# Mutating a minibinder against a bacterial DUF86 domain-containing protein

The target is a DUF86 domain-containing protein from bacteria.

Target sequence: MRSEITDLALRDILHHIDLATEFVANTDLVVFKNDLRTLYAVTRCLEIISEASRRVANDVKIRHPSIGWRQIAAAGNVYRHDYEDVAAQMVWDTVHRALPALRAAVSRELADKLQSPVPPHTHRGTPPPPVDG

Starting binder sequence: SVHEQIDQLPPGLSPEVLQGMREAVDQNPEAYERASKIPPASDEELAEKAKLLIRFYAEYLKRKAAQ

Backbone model:
């Protein structure tokens, strides 16, 4: 049984990946390091992604073993501290090097969840078909 | 070491950042070992070691910039 909590968490992750990606679109690291407003906005997206990842069920995580789920879950506490230029570098690296693979995994899981496992009008309560056996 | 902390560091850190963290520890490994003497234990204690590693790297970069 897939959890509603996992569904909401996956949507939160996807949304905030897309926001973080948009916030750094068409910029570079030098500009980003000097743009405290954008740094804080992206950092908040990463904190939300980190918190939401802890609510994703383990069976989802096992299907995507190349994703650093433990790192994502732990990183929210790291992002909350002011490490000056190091903070901007770490945030930049996560957005550009880790978020694309996470987005692909989350998008795949959300696409698979749109498929119902059993149609509601199947003949479960009726005798099996006599001929195709 | 950096390997022990990897699960508590943000994902996707570049090889240059990870190497800088190793260099920061290697510059004064006894200071890092003294500051990081938390017994192996919970994720919270490992997270504290990871935050310490990041602080050593930040201080290392400040010293390099002052040269």

All structures and binding effects described here are computed, and none has been measured.

## Step 1: p.Ile6Phe, p.Leu9Asp and p.Ile54Tyr

Imagine a binder that differs from the parent, the best design so far, only by these three mutations. How would its affinity compare?

Prediction: Far lower than that of the parent, here the starting design.

In the parent, Ile6 and Leu9 make backbone hydrogen bonds to target Gln71, while Ile54 rests against target Val78, Tyr83 and Met90. The variant cannot be placed reliably on the target. Added bulk or the new charge could be responsible, but their effects cannot be separated.

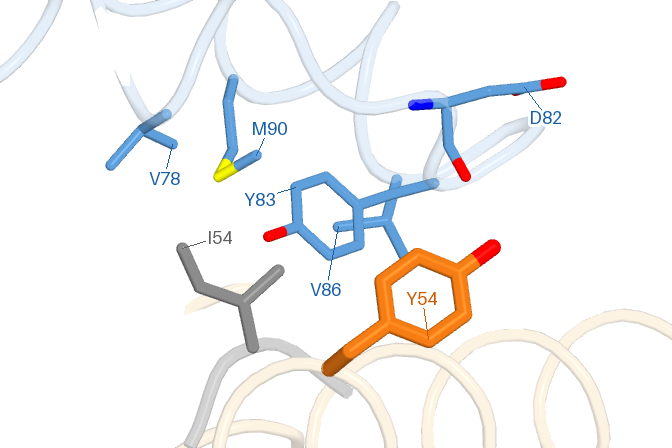
Binder p.Ile54Tyr, overlaid on the parent's pose, with the old side chain in gray, the new one in orange, and target residues including Val78, Tyr83 and Met90 in blue. Here and below, any dashes link polar atoms that lie close in one sampled model; the text follows the consensus of the predictions, so the two can differ.

## Step 2: p.Leu13Trp and p.Pro15Asp

Do p.Leu13Trp and p.Pro15Asp give this binder better affinity than the parent has?

Prediction: No, poorer affinity.

The parent's loop residue Leu13 lies against target Met90, and its Pro15, in helix 2, grazes target Arg97. No dependable bound structure emerges for the variant. Tryptophan may be too large, or losing proline may loosen the start of the helix.

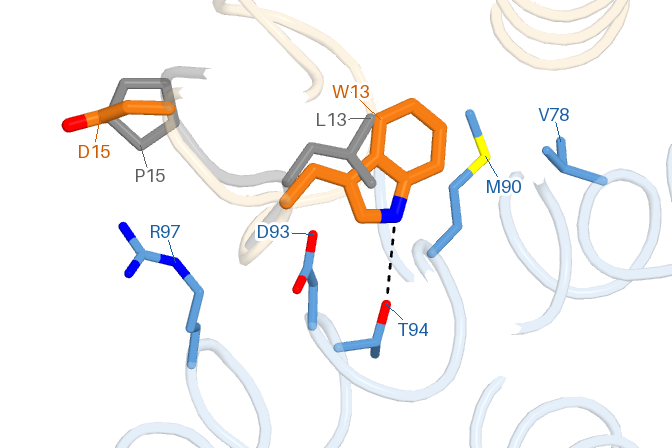
Binder p.Leu13Trp and p.Pro15Asp, shown with target Met90, Asp93, Thr94 and Arg97.

## Step 3: p.Tyr57Val

Which word fits the p.Tyr57Val variant's binding: stronger or weaker?

Prediction: Weaker, by a wide margin.

Tyr57, in binder helix 4, leans on target Val86. With valine there, the binder's position becomes uncertain. A short, branched side chain probably cannot span the distance that the ring covers, and it is also a poor helix former.

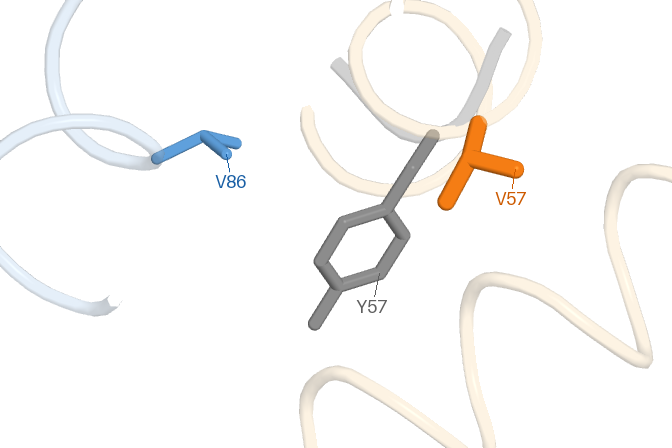
Binder p.Tyr57Val, overlaid on the parent's pose beside target Val86.

## Step 4: p.Ile54Glu

Suppose the only change from the parent is p.Ile54Glu. How would affinity compare?

Prediction: Much lower affinity.

From binder helix 4, Ile54 meets the largely nonpolar patch of target Val78, Tyr83 and Met90. The variant has no convincing placement. Glutamate would have to shed water to sit on this patch, with no opposite charge among those residues to compensate, which likely explains the loss.

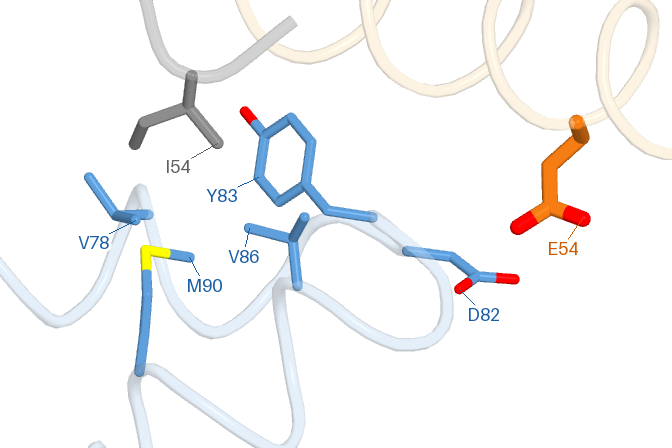
Binder p.Ile54Glu, laid onto the parent's pose with target Val78, Tyr83 and Met90.

## Step 5: p.Ser14Asn and p.Lys62Tyr

Does pairing p.Ser14Asn with p.Lys62Tyr improve on the parent's affinity?

Prediction: No, affinity is far poorer.

Binder loop residue Ser14 hydrogen-bonds to target Asp93 through both backbone and side chain, and touches target Arg97. Lys62, in binder helix 4, forms a salt bridge with target Glu84. The variant's contacts are uncertain, but tyrosine cannot keep a salt bridge, and the longer asparagine may miss serine's bonding geometry.

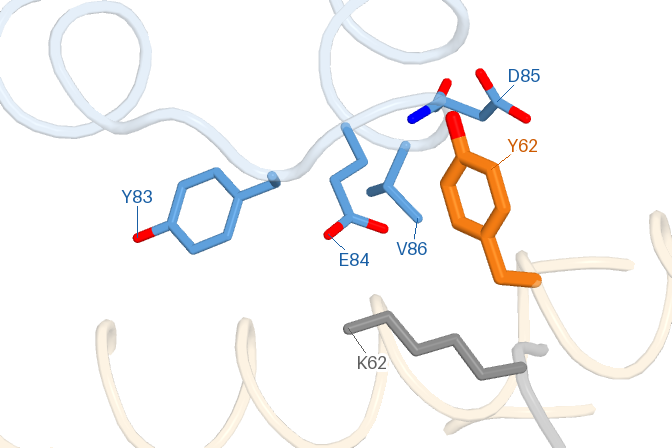
Binder p.Lys62Tyr, overlaid on the parent's pose with target Tyr83, Glu84, Asp85 and Val86.

## Step 6: p.Leu9Gln

Is binding stronger or weaker with p.Leu9Gln?

Prediction: Much weaker.

Leu9, in binder helix 1, bonds to target Gln71 through its backbone. Glutamine could in principle do the same, yet the variant finds no reliable binding position. That contact alone does not explain the result.

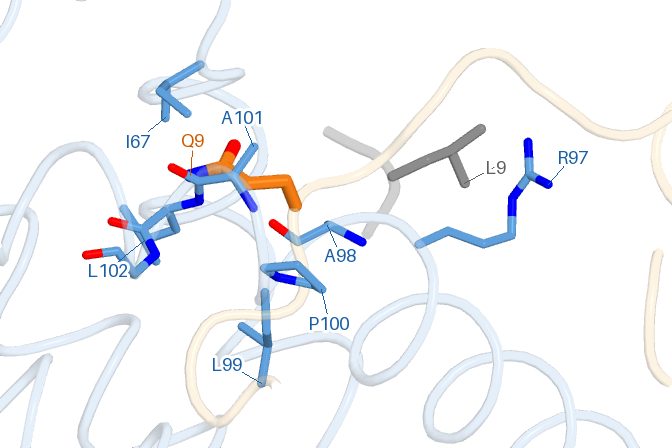
Binder p.Leu9Gln, laid onto the parent's pose with target residues including Ile67, Arg97 and Ala98.

## Step 7: p.Leu9Asn

Picture the parent with only p.Leu9Asn added. Where would its affinity stand?

Prediction: Far below the parent's.

Again the complex is too uncertain to show whether the backbone bond to target Gln71 survives. Both amides fare badly at binder position 9, as does the combination containing aspartate. Leucine's nonpolar side chain may help hold this part of the binder in shape.

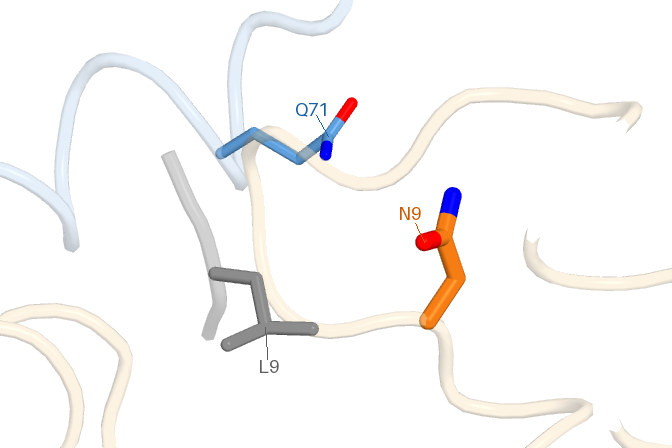
Binder p.Leu9Asn, overlaid on the parent's pose beside target Gln71.

## Step 8: p.Ser42Thr

Does p.Ser42Thr give better affinity than the parent has?

Prediction: Yes, better affinity.

Binder loop residue Ser42 has no consistent target contact, whereas Thr42 makes a backbone hydrogen bond to target Arg70. That arginine also gains a backbone bond from binder Pro40, a salt bridge from Asp43 and packing from Leu46. Elsewhere, binder Ile6 and Leu9 lose their bonds to target Gln71, and binder Pro11 stops packing against target Thr94.

Because the new bond uses the backbone, threonine's branching probably acts by shaping the loop around the arginine. This variant replaces the starting design as the parent.

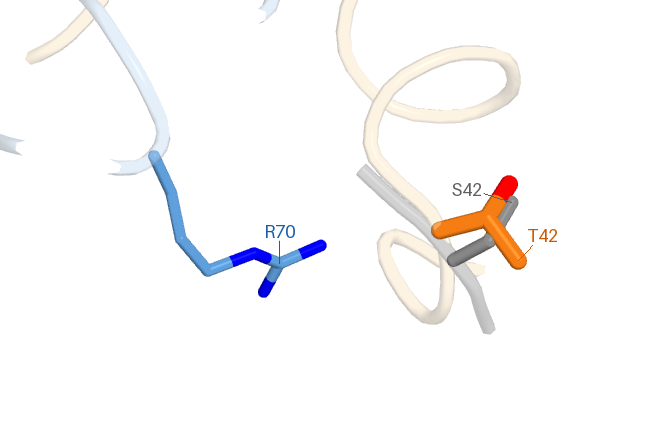
Binder p.Ser42Thr beside target Arg70, with the old binder laid onto the new pose.

## Step 9: p.Ala58Glu

Pick the word for binding after p.Ala58Glu: stronger or weaker?

Prediction: Weaker, and greatly so.

Ala58, in binder helix 4, only brushes target Val86. Glutamate leaves the binder without a trustworthy placement. A light contact need not mean spare room, and a longer, charged side chain may be hard to fit beside this nonpolar residue.

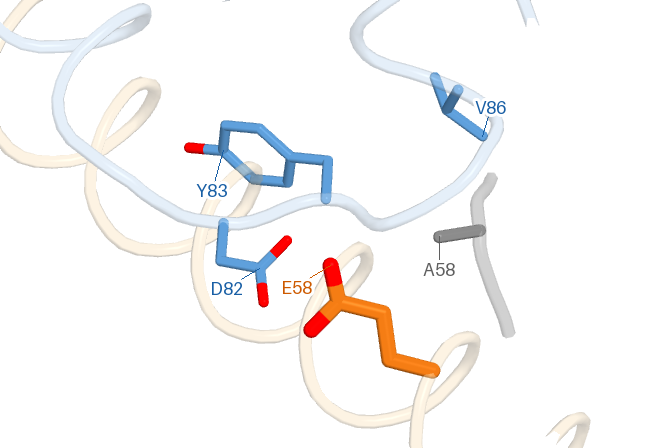
Binder p.Ala58Glu, overlaid on the parent's pose with target Asp82, Tyr83 and Val86.

## Step 10: p.Asp43Lys, p.Ala47Glu and p.Ile54Tyr

Imagine these three mutations together in helix 4. How would affinity compare with the parent's?

Prediction: Far lower affinity.

In the parent, Asp43 pairs with target Arg70, Ala47 sits against target Ala74 and Asn77, and Ile54 meets target Tyr83 and Met90. The variant's bound arrangement is unresolved. Lysine may repel the arginine, and glutamate may crowd a close fit. Tyrosine at binder position 54 has now appeared in two large losses, though never alone.

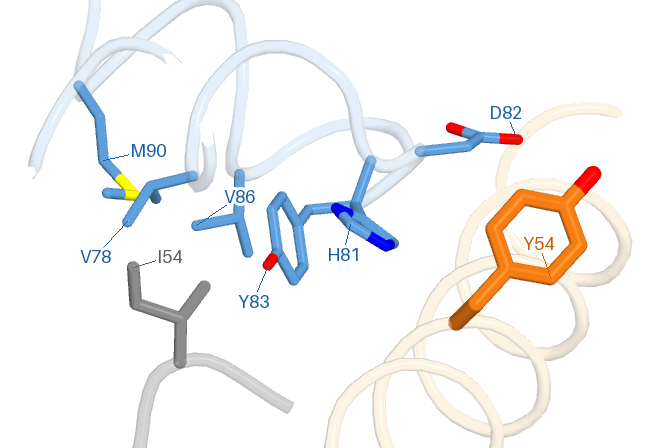
Binder p.Ile54Tyr, laid onto the parent's pose with target Val78, His81, Tyr83 and Met90.

## Step 11: p.Ala50Met

Does p.Ala50Met raise affinity above the parent's?

Prediction: Yes, affinity improves.

Ala50, in binder helix 4, scarcely reaches target Val78. Met50 lies across target Gln71, Ala74, Ala75 and Val78. Binder Ile6 and Leu9 regain their backbone bonds to target Gln71, while binder Ala47 and Lys51 lose their contacts with target Asn77.

The long, flexible methionine appears to fill space above the target's two small alanines, covering nonpolar surface. This variant becomes the parent.

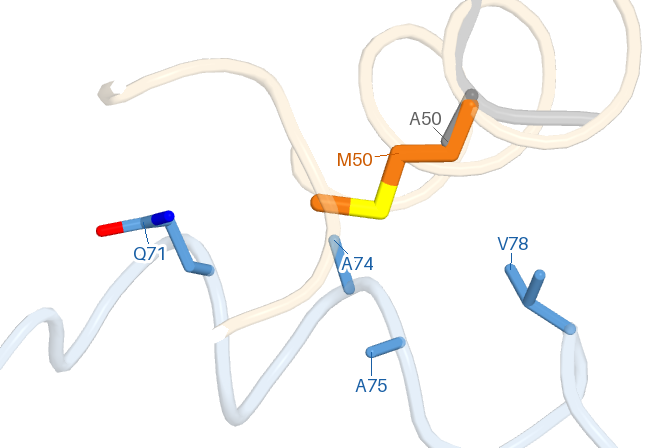
Binder p.Ala50Met with target Gln71, Ala74, Ala75 and Val78.

## Step 12: p.Val17Thr and p.Leu46Tyr

With p.Val17Thr and p.Leu46Tyr, is binding stronger or weaker?

Prediction: Much weaker.

In binder helix 2, Val17 packs against target Gln89, but Thr17 only skims Gln89 and Asp93. In helix 4, Leu46 contacts target Arg70 and Ala74, whereas Tyr46 meets Gln71 and Ala74. Binder Pro10 and Lys51 gain contacts, but Ile6, Leu9 and Pro40 lose their backbone bonds to the target. The ring may disturb the arrangement around target Arg70, or the polar threonine may pack less well than valine.

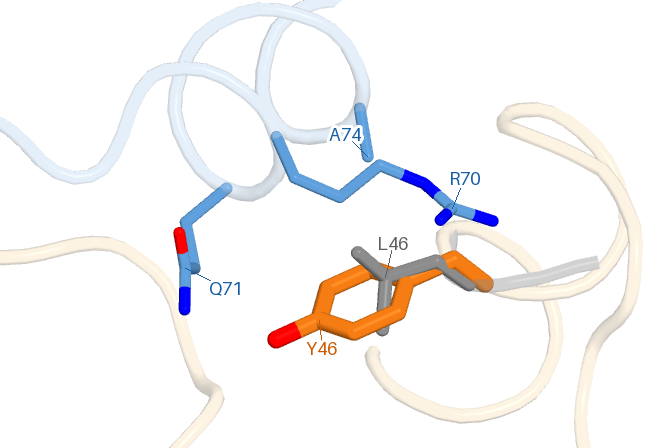
Binder p.Leu46Tyr with target Arg70, Gln71 and Ala74.

## Step 13: p.Pro11Met

If a variant differs from the parent only by p.Pro11Met, how does its affinity compare?

Prediction: It is far lower.

Binder loop residue Pro11 nestles against target Gln71 and Ala98. Met11 turns to target Tyr79 and Met90, keeping the backbone bond to Thr94. Binder Pro10, Leu46 and Ala58 gain packing, but Ile6, Leu9 and Met50 lose their contacts with target Gln71. Proline's rigid ring may set a loop shape that matters more than the new packing.

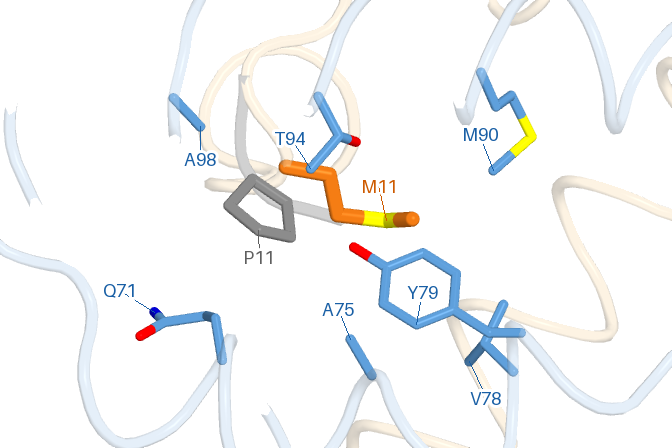
Binder p.Pro11Met with target Gln71, Tyr79, Met90, Thr94 and Ala98.

## Step 14: p.Pro11Met, p.Leu13Gln and p.Arg55Lys

Do these three mutations give better affinity than the parent has?

Prediction: No, poorer affinity.

Binder Met11 trades proline's packing for contact with target Ile72, and binder Ile6, Leu9 and Met50 again lose target Gln71. Gln13 keeps leucine's contact with target Met90 and adds hydrogen bonds to that residue's backbone and to target Thr94. In binder helix 4, Lys55 settles against target Tyr83, which Arg55 hardly reaches, and Ala58 joins it. Given step 13, the loss of proline is the likeliest liability.

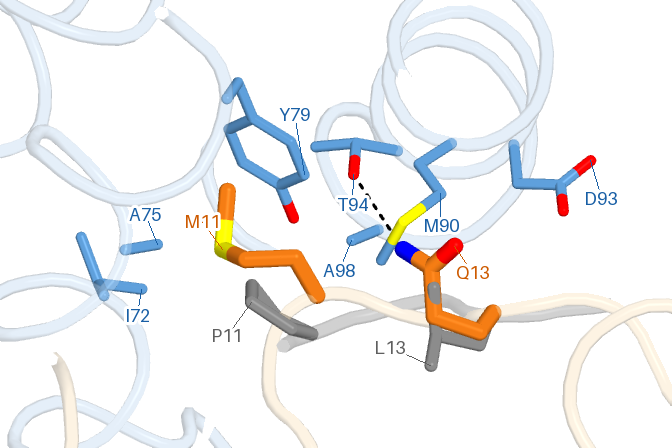
Binder p.Pro11Met and p.Leu13Gln with target Ile72, Met90, Thr94 and Ala98.

## Step 15: p.Pro10Glu and p.Glu44Gln

Stronger or weaker: which describes binding with p.Pro10Glu and p.Glu44Gln?

Prediction: Far weaker.

Binder loop residue Pro10 lightly touches target Gln71 and Tyr79, and Glu44, in binder helix 4, just reaches target Arg54. The variant yields no credible bound structure. A charge may be unwelcome near the tyrosine ring, or neutralizing Glu44 may remove an attraction to the arginine.

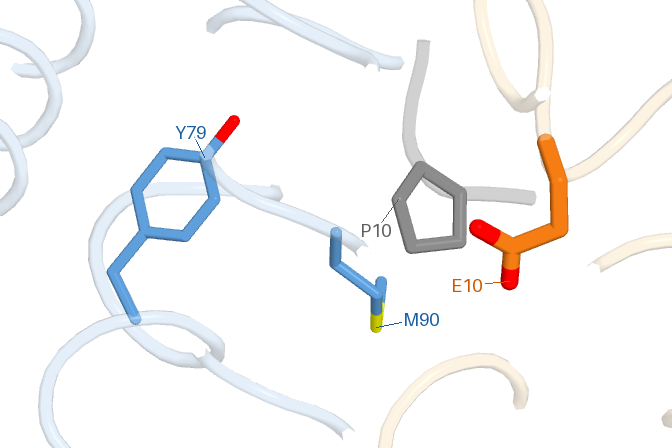
Binder p.Pro10Glu with target Tyr79 and Met90.

## Step 16: p.Pro10Phe and p.Arg55Lys

Imagine the parent carrying p.Pro10Phe and p.Arg55Lys. How would its affinity change?

Prediction: It would be higher.

Where binder Pro10 makes only glancing contact, Phe10 packs against target Tyr79 and Met90. Binder Lys55 again lies against target Tyr83. The binder gains backbone bonds from Gln8 to target Gln71 and from Leu13 to target Arg97, and its Met21 reaches target Met90. The backbone bonds of binder Ile6, Leu9 and Pro11 are lost.

An aromatic ring plausibly suits this nonpolar surface, as lysine's carbon chain suits a tyrosine, but neither mutation is tested alone. Both pass into the new parent.

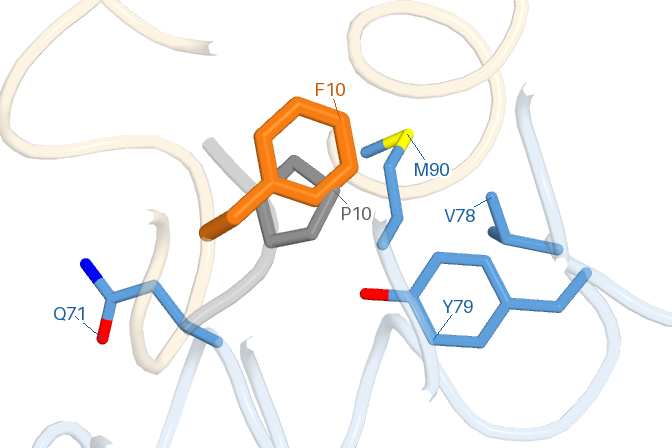
Binder p.Pro10Phe with target Gln71, Val78, Tyr79 and Met90.

## Step 17: p.Leu13Gln, p.Arg34Val and p.Pro40Glu

Does this trio improve on the parent's affinity?

Prediction: Yes, better affinity.

Binder Gln13 gives up leucine's backbone bond to target Arg97, stays against target Met90, and hydrogen-bonds to the Met90 backbone and to target Thr94. In binder helix 3, neither Arg34 nor Val34 makes a lasting target contact, and Glu40 loses proline's backbone bond to target Arg70. Binder Ala41 and Thr42 bond to that arginine instead.

Binder Ser14 gains packing against target Arg97, while Phe10 loses target Tyr79, Pro11 loses target Ile72, and Asp43 loses a salt bridge to target Arg54. Glutamine's mix of packing and hydrogen bonding is an appealing explanation, but the credit belongs to the group. All three mutations are carried forward.

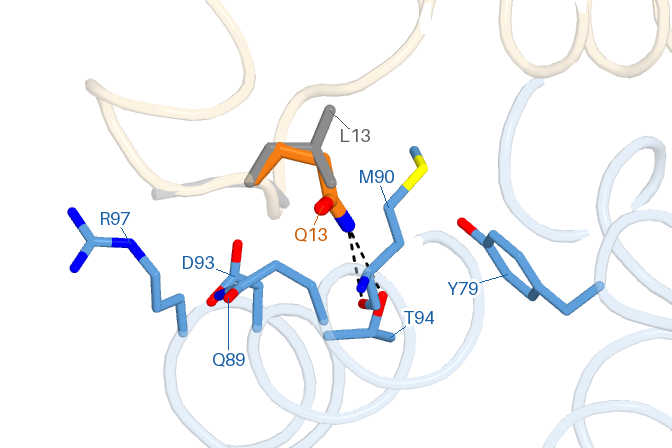
Binder p.Leu13Gln with target Met90, Asp93, Thr94 and Arg97.

## Step 18: p.Leu61Glu

Which word suits the p.Leu61Glu variant's binding: stronger or weaker?

Prediction: Neither; about equal.

Leu61, in binder helix 4, has only marginal contact with target Val86. Glu61 packs against it, and binder Tyr57 picks up target Met90. This position may lie at the rim, where glutamate's carbons can touch the target while its charge stays in water. The parent is kept.

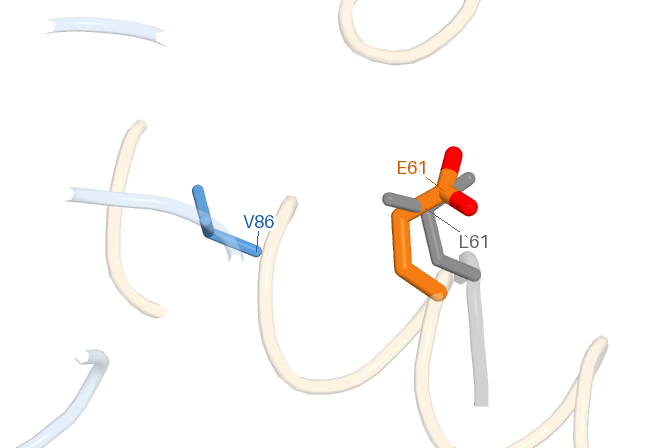
Binder p.Leu61Glu beside target Val86.

## Step 19: p.Met50His

Suppose p.Met50His is the only difference from the parent. How would affinity compare?

Prediction: Lower affinity.

Binder His50 keeps methionine's contacts with target Ala74 and Ala75 but misses Gln71 and Val78. Binder Gln8 also loses its bond to target Gln71, and Lys51 its packing against target Val78. The stiffer, more polar histidine seems, like alanine, unable to cover the whole patch. The parent keeps Met50.

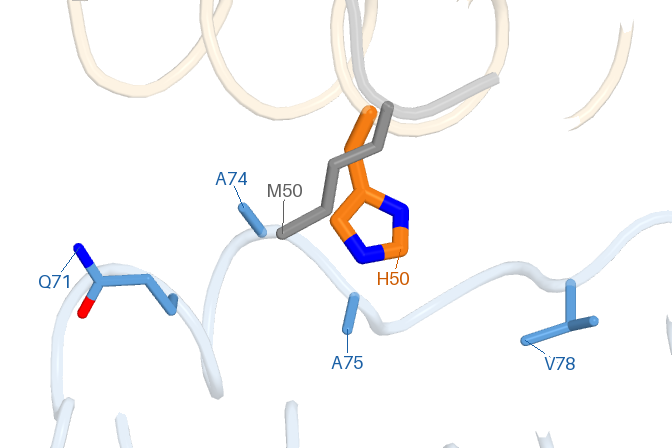
Binder p.Met50His with target Gln71, Ala74, Ala75 and Val78.

## The resulting design

The best design comes from step 17 and is predicted to bind far better than the start, with a confidently modelled interface. It carries p.Pro10Phe, p.Leu13Gln, p.Arg34Val, p.Pro40Glu, p.Ser42Thr, p.Ala50Met and p.Arg55Lys.

Final binder sequence: SVHEQIDQLFPGQSPEVLQGMREAVDQNPEAYEVASKIPEATDEELAEKMKLLIKFYAEYLKRKAAQ

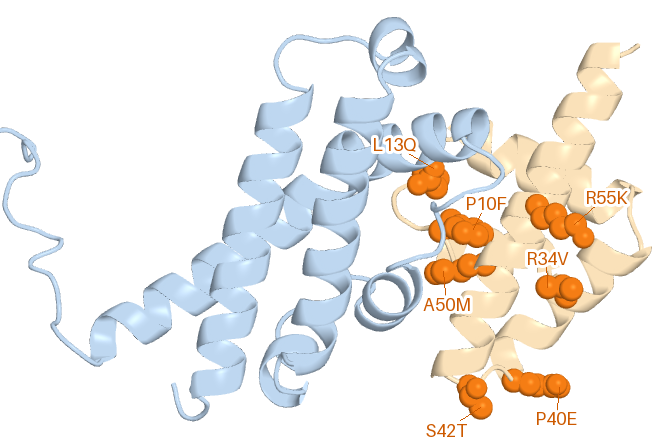
The whole final complex, with the target in pale blue, the binder in pale orange, and side chains that differ from the start as orange spheres.

## What this target wants from a binder

The predictions favor a largely nonpolar face on binder helix 4. Long, flexible Met50 covers target Gln71, Ala74, Ala75 and Val78, and Ile54 meets target Val78, Tyr79 and Met90. Aromatic Tyr57 and small Ala58 sit against target Val86, with Lys55 against target Tyr83.

In the binder's first loop, they favor rigid Pro11 against target Gln71 and small, polar Ser14 bonded to target Asp93. Binder Phe10, Gln13, Val17 and Met21 gather around target Met90, although Phe10 and Gln13 are supported only in combination with other mutations. Around target Arg70, the favored arrangement uses backbone bonds from binder Ala41 and Thr42, a negative charge at Asp43 and nonpolar packing from Leu46.

The predictions argue against glutamate at binder positions 54 and 58, though it is tolerated at 61. They also disfavor polar replacements for Leu9, methionine in place of Pro11, valine in place of Tyr57, and alanine or histidine at position 50.